# A nanobody against Sphingomonas TorD

The nanobody covered a compact, largely helical patch on the cytoplasmic chaperone TorD from Sphingomonas, whose sequence here may be just one domain. The patch offered hydrophobic side chains, exposed backbone and a few charges.

Target sequence: MPQPIPSSSHDALRRAVECVGSQAALARLLGIAQPSVWKWLSKGKPLPAEYVLTVEAETGIPKEQLRPDLYRLVTEDPVVIESKGTLR

Starting nanobody: QVQLQESGGGLVQPGGSLRLSCAASGSVSSILNTGWYRQAPGKQRELVAAIFRTGIAIYADSVKGRFTISRDNAKNTVYLQMNSLKPEDTAVYYCTAFTRRTRRRYWGQGTQVTVSS

The two are predicted to dock like this:
Amino acid sequence: MPQPIPSSSHDALRRAVECVGSQAALARLLGIAQPSVWKWLSKGKPLPAEYVLTVEAETGIPKEQLRPDLYRLVTEDPVVIESKGTLR
Amino acid sequence: QVQLQESGGGLVQPGGSLRLSCAASGSVSSILNTGWYRQAPGKQRELVAAIFRTGIAIYADSVKGRFTISRDNAKNTVYLQMNSLKPEDTAVYYCTAFTRRTRRRYWGQGTQVTVSS
């Protein structure tokens, strides 16, 4: 089976879009074209690293949820829970 | 858990100005962003402007330079100053806010803006 997409990071991107209001609103917030946001969503991708801190600041979604592969929880019991798939 | 009350719509001549207000009540401390969308008859609803938790504002290209969004945190009110109005700005304008606690987006009932001579 192909390696599963990290569902928690893509889910965090979906929550960011819901929080900011639309794909168009997120694109404007990040200074990019809306088709880029659509592409991330349609391909199940996480938020690209360069936007993580901006999205965290505006949505309150922790950077550790947006990109768990790039950020580790500072306090303990930081299990990034993914059902039976690969964490990270 | 959040109620949004819009005001300030109306009829105005091309080149005129209006100021919309959106007063929020209820669980206002959980609001992360507030903004305005508009919908003209037969068209899709579109972003006009939004103001975010840190104070960053965004605008649709069609209104940039003419509209200004601002926030008065003491009154839990967001304003949309609309200058140099054009007939294509005619629409129902909806205030919207997203709340962290419920993870829900709330909408006002809309206020009509009509720009005609």

Structures were computed, not measured, and the effect of each sequence change was inferred from the modelled interface. Numbering is sequential along each chain, not by an antibody scheme. Every mutant was made from the best nanobody so far, the incumbent.

At the start, CDR2 lay across target Val20, Ala25, Arg28, Leu29, Ala57 and Glu58. CDR1 and CDR3 converged on target Cys19, while framework Tyr37, Leu47 and Asp61 met target Ser22, Ala25 and Arg28, respectively.

## The hydrophobic contacts and their neighbours

The first mutant was p.Phe52Ile/p.Ile58Met/p.Phe98Tyr. Binder Phe52 had packed against target Val20, Leu29 and Glu58, binder Ile58 against target Ala25, Arg28 and Leu29, and binder Phe98 against target Glu18 and Cys19. The combination greatly weakened predicted binding. No reliable pose emerged, and with several packing residues altered together, none could be singled out.

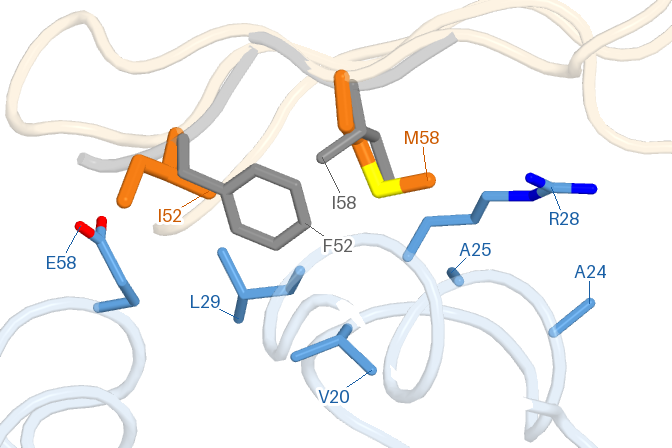
Binder p.Ile58Met and p.Phe52Ile overlaid on the earlier pose near target Val20, Ala25, Arg28, Leu29 and Glu58, with old side chains gray, new ones orange and target residues blue. The close-ups each come from a single predicted structure, whose polar contacts are dashed; some don't hold up in repeat predictions, and the text doesn't count them.

Next, p.Phe98Met alone replaced the CDR3 ring lying on target Glu18 and Cys19. The thing to know is that it weakened the modelled interaction. Methionine reached only Cys19, and although binder Ile56 gained packing on target Leu29, binder Tyr37 lost its hydrogen bond to target Ser22. A flexible chain probably covered this spot less well than a flat ring.

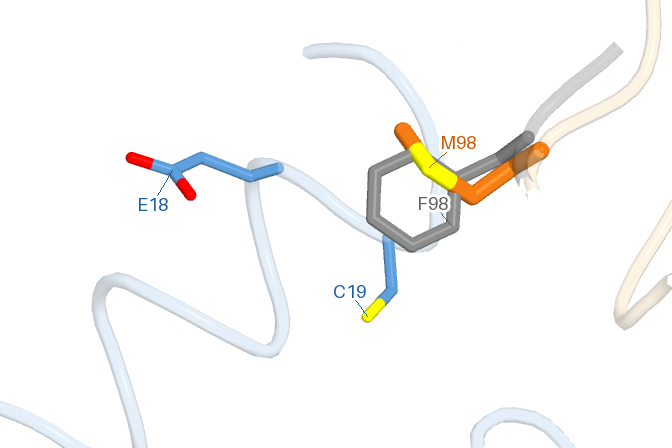
Binder p.Phe98Met beside target Glu18 and Cys19.

In p.Leu32Phe/p.Thr54Ala/p.Phe98Leu, the same ring changed along with binder Leu32, which had rested on target Cys19 and Thr59, and binder Thr54, which had packed on target Ala57 and Glu58 and hydrogen-bonded to the latter. According to the prediction, the binder became far worse at holding the target. It found no convincing placement. Alanine has no hydroxyl to offer Glu58, though that was only one possible cause.

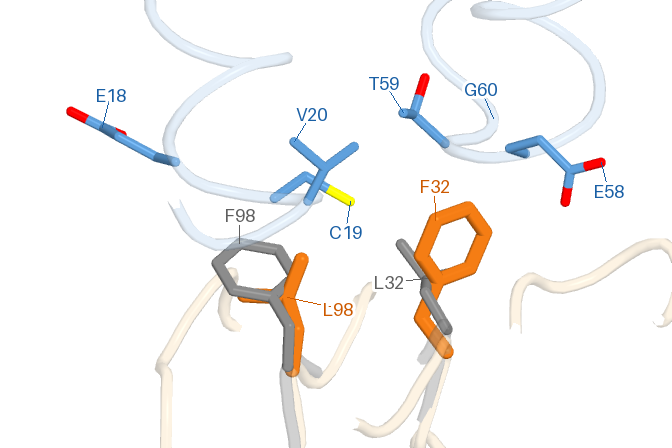
Binder p.Leu32Phe and p.Phe98Leu overlaid on the earlier pose near target Glu18, Cys19, Glu58 and Thr59.

The mutant p.Asn33Gln/p.Thr54Tyr/p.Phe98Leu revisited those Thr54 and Phe98 contacts and lengthened binder Asn33, which had hydrogen-bonded to the backbone of target Cys19. Predicted binding fell far below the incumbent's. Again the pose was unresolved. Short polar side chains make distance-sensitive bonds, so longer ones may not have fitted, but the shared leucine was also suspect.

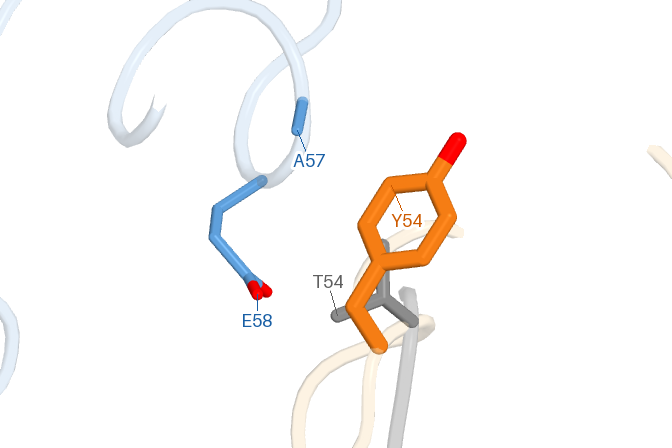
Binder p.Thr54Tyr beside target Ala57 and Glu58.

## Around target Glu58 and Thr59

Then came p.Ile56Thr/p.Thr99Ser/p.Arg103Met. Binder Ile56 had grazed target Leu29 and Glu58, Thr99 had no steady partner, and Arg103 had lain against the like-charged target Arg15. These mutations strengthened predicted binding and were carried forward. Thr56 hydrogen-bonded to target Glu58, Ser99 and Met103 made no steady contact, and binder Arg105 gained a bond to the backbone of target Val20. A hydroxyl for the carboxylate and relief of charge repulsion were both plausible, inseparable explanations.

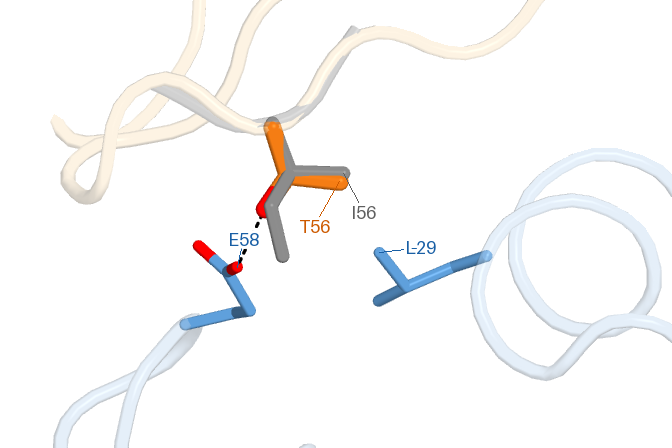
Binder p.Ile56Thr beside target Leu29 and Glu58.

On this new incumbent, p.Phe52Met replaced the ring that spanned target Val20, Leu29 and Glu58. The modelled interaction was much weaker. Methionine kept only Glu58, and binder Arg53 and Thr54 lost their hold on target Ala57, with Thr54 also losing its backbone bond to Glu58. CDR3 picked up contacts with target Gly60 and Arg15, to little avail. The ring apparently both covered the hydrophobic surface and braced CDR2.

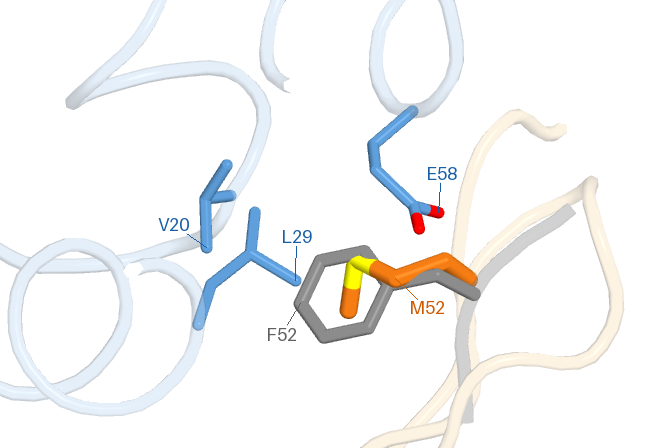
Binder p.Phe52Met among target Val20, Leu29 and Glu58.

The mutant p.Leu32His/p.Thr54Pro/p.Thr56Asp changed binder Leu32, now resting on target Thr59, and both threonines bonded to target Glu58. According to the prediction, it held the target far less well. No dependable pose remained. Proline lacks both a hydroxyl and a backbone NH, and aspartate would put negative charge beside a carboxylate, so either could have disrupted this site.

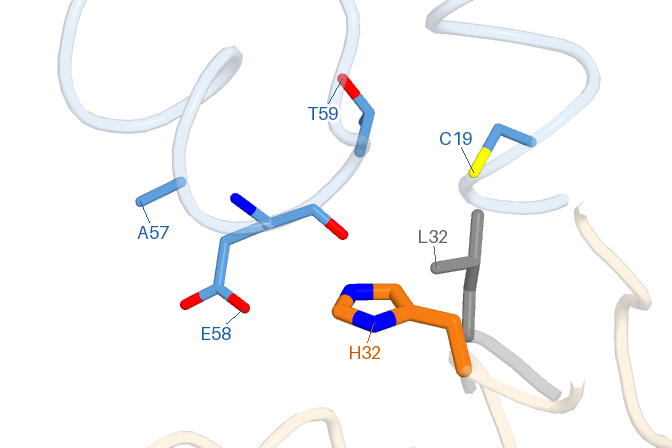
Binder p.Leu32His overlaid on the earlier pose near target Cys19, Glu58 and Thr59.

By itself, p.Leu32Val shortened the CDR1 side chain on target Thr59. Predicted binding rose, and this became the incumbent. Valine only brushed target Cys19, Glu58 and Thr59, but binder Arg53, Thr56 and Met103 gained packing on target Thr59, Leu29 and Arg15, respectively, while the Arg105 bond to target Val20 disappeared. The smaller residue may have let neighbouring loops settle closer.

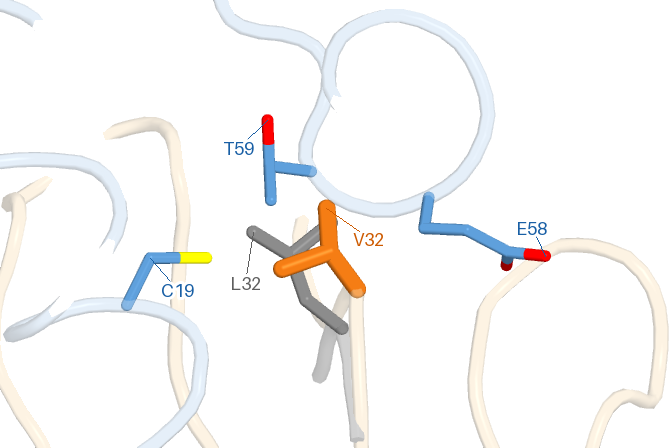
Binder p.Leu32Val beside target Cys19, Glu58 and Thr59.

In p.Val32Ser/p.Arg53Ile/p.Thr56Asn, that lightly touching valine changed with binder Arg53, which had hydrogen-bonded to target Ala57 and Glu58 and packed on Glu58 and Thr59, and binder Thr56, which had met target Leu29 and Glu58. The set sharply weakened predicted binding. Ser32 packed on Thr59 and Asn56 kept a bond to Glu58, but Ile53 barely reached the target and binder Thr54 lost its backbone bond to Glu58. CDR2 seemed to have loosened, though no single cause was isolated.

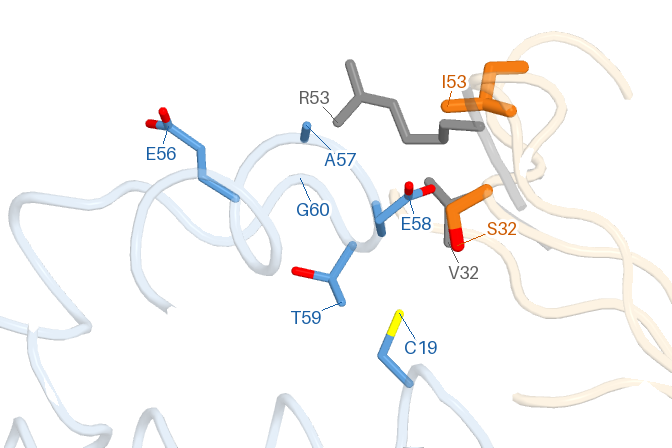
Binder p.Arg53Ile and p.Val32Ser near target Cys19, Ala57, Glu58 and Thr59.

## The rim of CDR1 and the CDR3 side

The mutation p.Val28Thr altered a CDR1 residue with no steady target contact. It left the modelled interaction essentially alone and was not adopted. Threonine made no steady contact either, as suited a similarly shaped replacement outside the interface. Binder Arg105 regained its bond to target Val20, while binder Thr56 slipped off target Leu29.

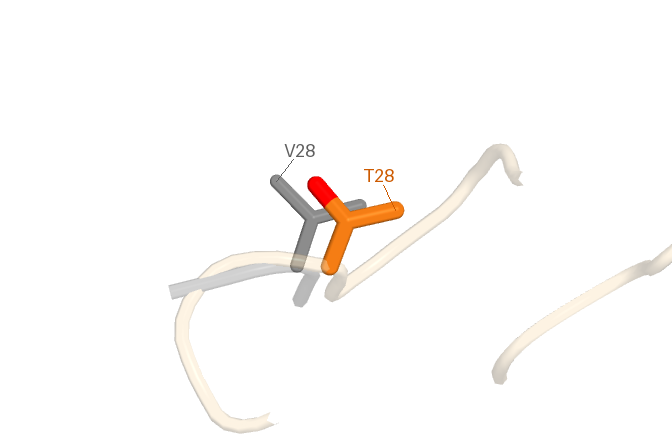
Binder p.Val28Thr, with no target residue close enough to be drawn.

Next was p.Tyr59Phe/p.Phe98Tyr/p.Arg100Lys. Binder Tyr59 had made a backbone hydrogen bond with target Arg28, Phe98 lay on target Glu18 and Cys19, and Arg100 skimmed target Thr59 and Gly60. According to the prediction, the binder was no better or worse, so the incumbent stayed. Tyr98 preserved the ring's packing, Lys100 bonded to the Gly60 backbone, and Phe59 only grazed Arg28. Binder Tyr37 and Arg105 gained bonds to target Ser22 and Val20, while binder Arg53 released target Ala57 and Glu58. Gains and losses perhaps cancelled.

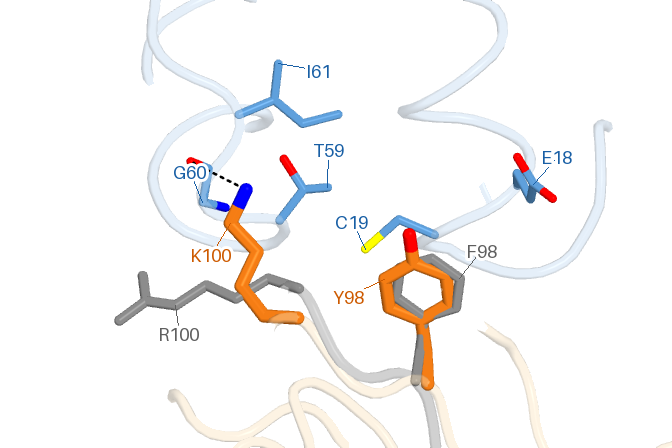
Binder p.Phe98Tyr and p.Arg100Lys near target Glu18, Cys19, Thr59 and Gly60.

The mutant p.Val32Asn/p.Thr56His/p.Arg105Met replaced the valine near target Cys19, Glu58 and Thr59, the threonine on target Leu29 and Glu58, and the arginine bonded to the backbone of target Cys19. Predicted binding dropped steeply against the incumbent. The complex had no trustworthy pose. Methionine cannot reproduce arginine's hydrogen bonding, and histidine may have crowded CDR2.

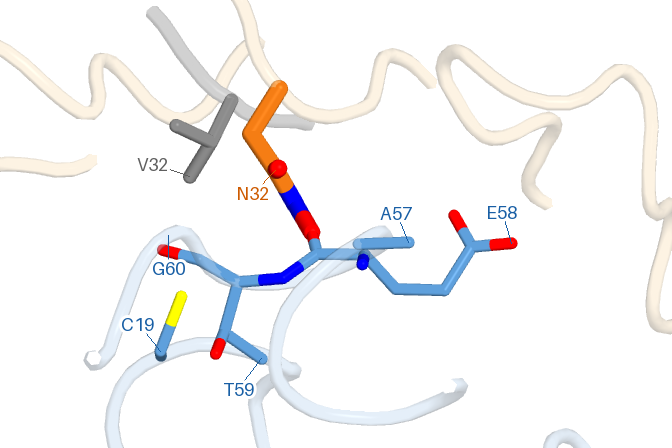
Binder p.Val32Asn near target Cys19, Ala57, Glu58 and Thr59.

With p.Thr56Ala/p.Phe98Tyr/p.Arg105Thr, the same Thr56 and Arg105 contacts were altered, together with the ring on target Glu18 and Cys19. This greatly weakened predicted binding. Tyr98 packed as before and binder Val32 gained packing on Cys19, but Ala56 hardly touched the target and Thr105 had no steady contact. Since Tyr98 had been tolerated in another combination, the lost hydrogen bonds were the likelier cause.

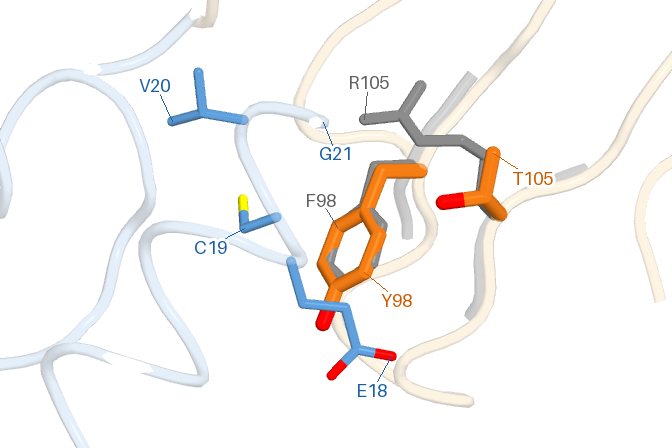
Binder p.Phe98Tyr and p.Arg105Thr near target Glu18, Cys19, Val20 and Gly21.

The mutant p.Thr56Tyr/p.Phe98Ile/p.Arg100Tyr again changed the threonine at target Leu29 and Glu58 and the ring at target Glu18 and Cys19, plus the arginine skimming target Thr59 and Gly60. The modelled interaction weakened drastically. No pose could be assigned with confidence. Added bulk at binder positions 56 and 100, or the missing ring at 98, could each have spoiled the fit.

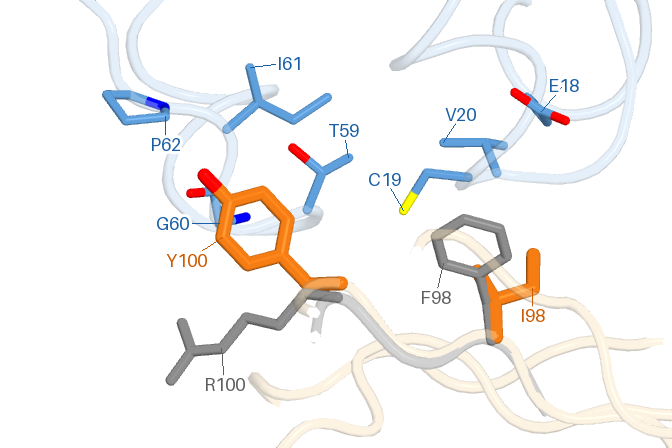
Binder p.Arg100Tyr and p.Phe98Ile overlaid on the earlier pose near target Glu18, Cys19, Thr59 and Gly60.

## Where CDR1 meets CDR2

The single mutation p.Phe52Val shrank the residue spanning target Val20, Leu29 and Glu58. According to the prediction, the binder was far worse at holding the target. It lacked a credible pose. Taken with the methionine and isoleucine mutants, this suggested that hydrophobicity alone was insufficient and that the ring's size and shape mattered.

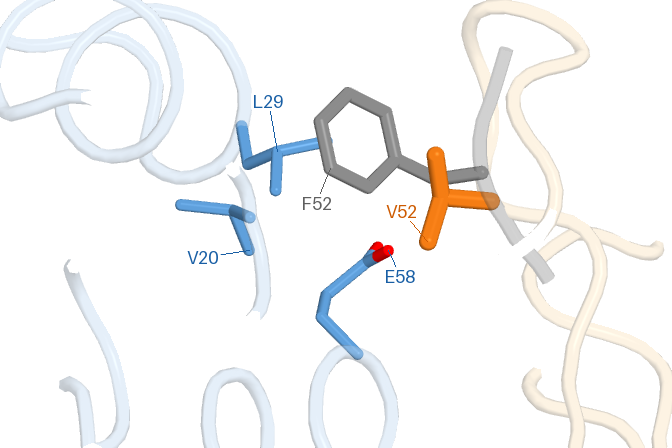
Binder p.Phe52Val among target Val20, Leu29 and Glu58.

In p.Val32Thr/p.Arg53Gln/p.Met103Ile, the valine had brushed target Cys19, Glu58 and Thr59, the arginine had engaged target Ala57 through Thr59, and the methionine had packed on target Arg15. Predicted binding was far down on the incumbent. Thr32 kept the light contacts, but Gln53 and Ile103 had no steady partners, although binder Arg105 regained target Val20. Those losses may have mattered, but Arg53 had given up bonds before without a net penalty, so the contacts explained this only partly.

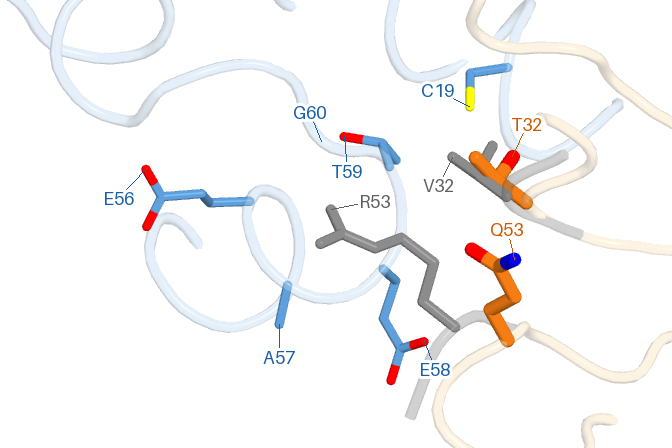
Binder p.Arg53Gln and p.Val32Thr near target Cys19, Ala57, Glu58 and Thr59.

The mutant p.Val28Thr/p.Val32Leu/p.Ala57Lys changed binder Val28 and Ala57, neither in steady contact, and the valine brushing target Cys19, Glu58 and Thr59. Together these strengthened predicted binding and were kept. Leu32 packed on Thr59, while Thr28 and Lys57 made no steady contact. Binder Tyr37 engaged target Ser22 and binder Leu47 gained target Ala24, as binder Arg53 released target Ala57 and Glu58. Thr28 alone had been neutral and valine had earlier beaten leucine, which hinted at an indirect effect of Lys57 or of the combination, but the contacts did not settle it.

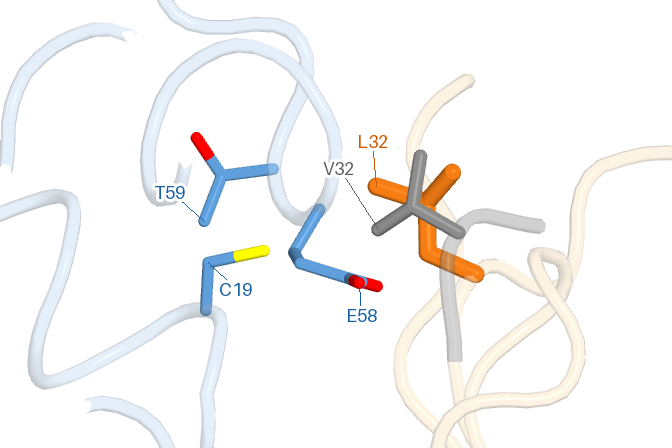
Binder p.Val32Leu beside target Cys19, Glu58 and Thr59.

## What this surface asks of a binder

That last mutant was the best overall, with a confidently modelled interface and predicted binding far above the start. It carried p.Val28Thr/p.Ile56Thr/p.Ala57Lys/p.Thr99Ser/p.Arg103Met, with position 32 back at leucine.

Final nanobody: QVQLQESGGGLVQPGGSLRLSCAASGSTSSILNTGWYRQAPGKQRELVAAIFRTGTKIYADSVKGRFTISRDNAKNTVYLQMNSLKPEDTAVYYCTAFSRRTMRRYWGQGTQVTVSS

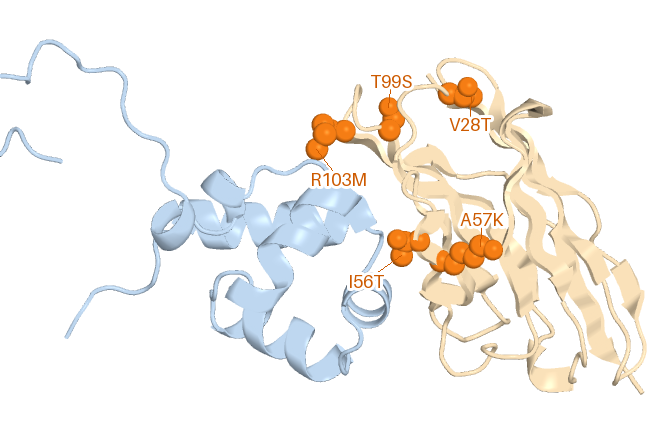
The whole final complex, with the target pale blue, the binder pale orange and side chains that differ from the start as orange spheres.

The predictions favored, most clearly, phenylalanine at binder position 52, covering target Val20, Leu29 and Glu58. They also favored an aromatic ring at 98 over target Cys19, and small hydroxyl-bearing residues at 54 and 56 for target Glu58, though the threonines were changed only in combinations. Binder Asn33 and Arg105 supplied hydrogen bonds to the backbone around target Cys19, and position 32 suited leucine or valine, depending on context. Arginine at 53 appeared worth keeping despite its variable contacts.

The final model also rested on binder Ile58 against target Ala25, Arg28 and Leu29, and on framework contacts that were never mutated: Tyr37 at target Gly21 and Ser22, Leu47 on target Ala24 and Ala25, and the Asp61 salt bridge to target Arg28.

The predictions argued against non-aromatic replacements at binder positions 52 and 98 and, more tentatively, against bulky or acidic residues facing target Glu58, positive charge beside target Arg15, and side chains at binder position 105 unable to reach and bond to the target backbone.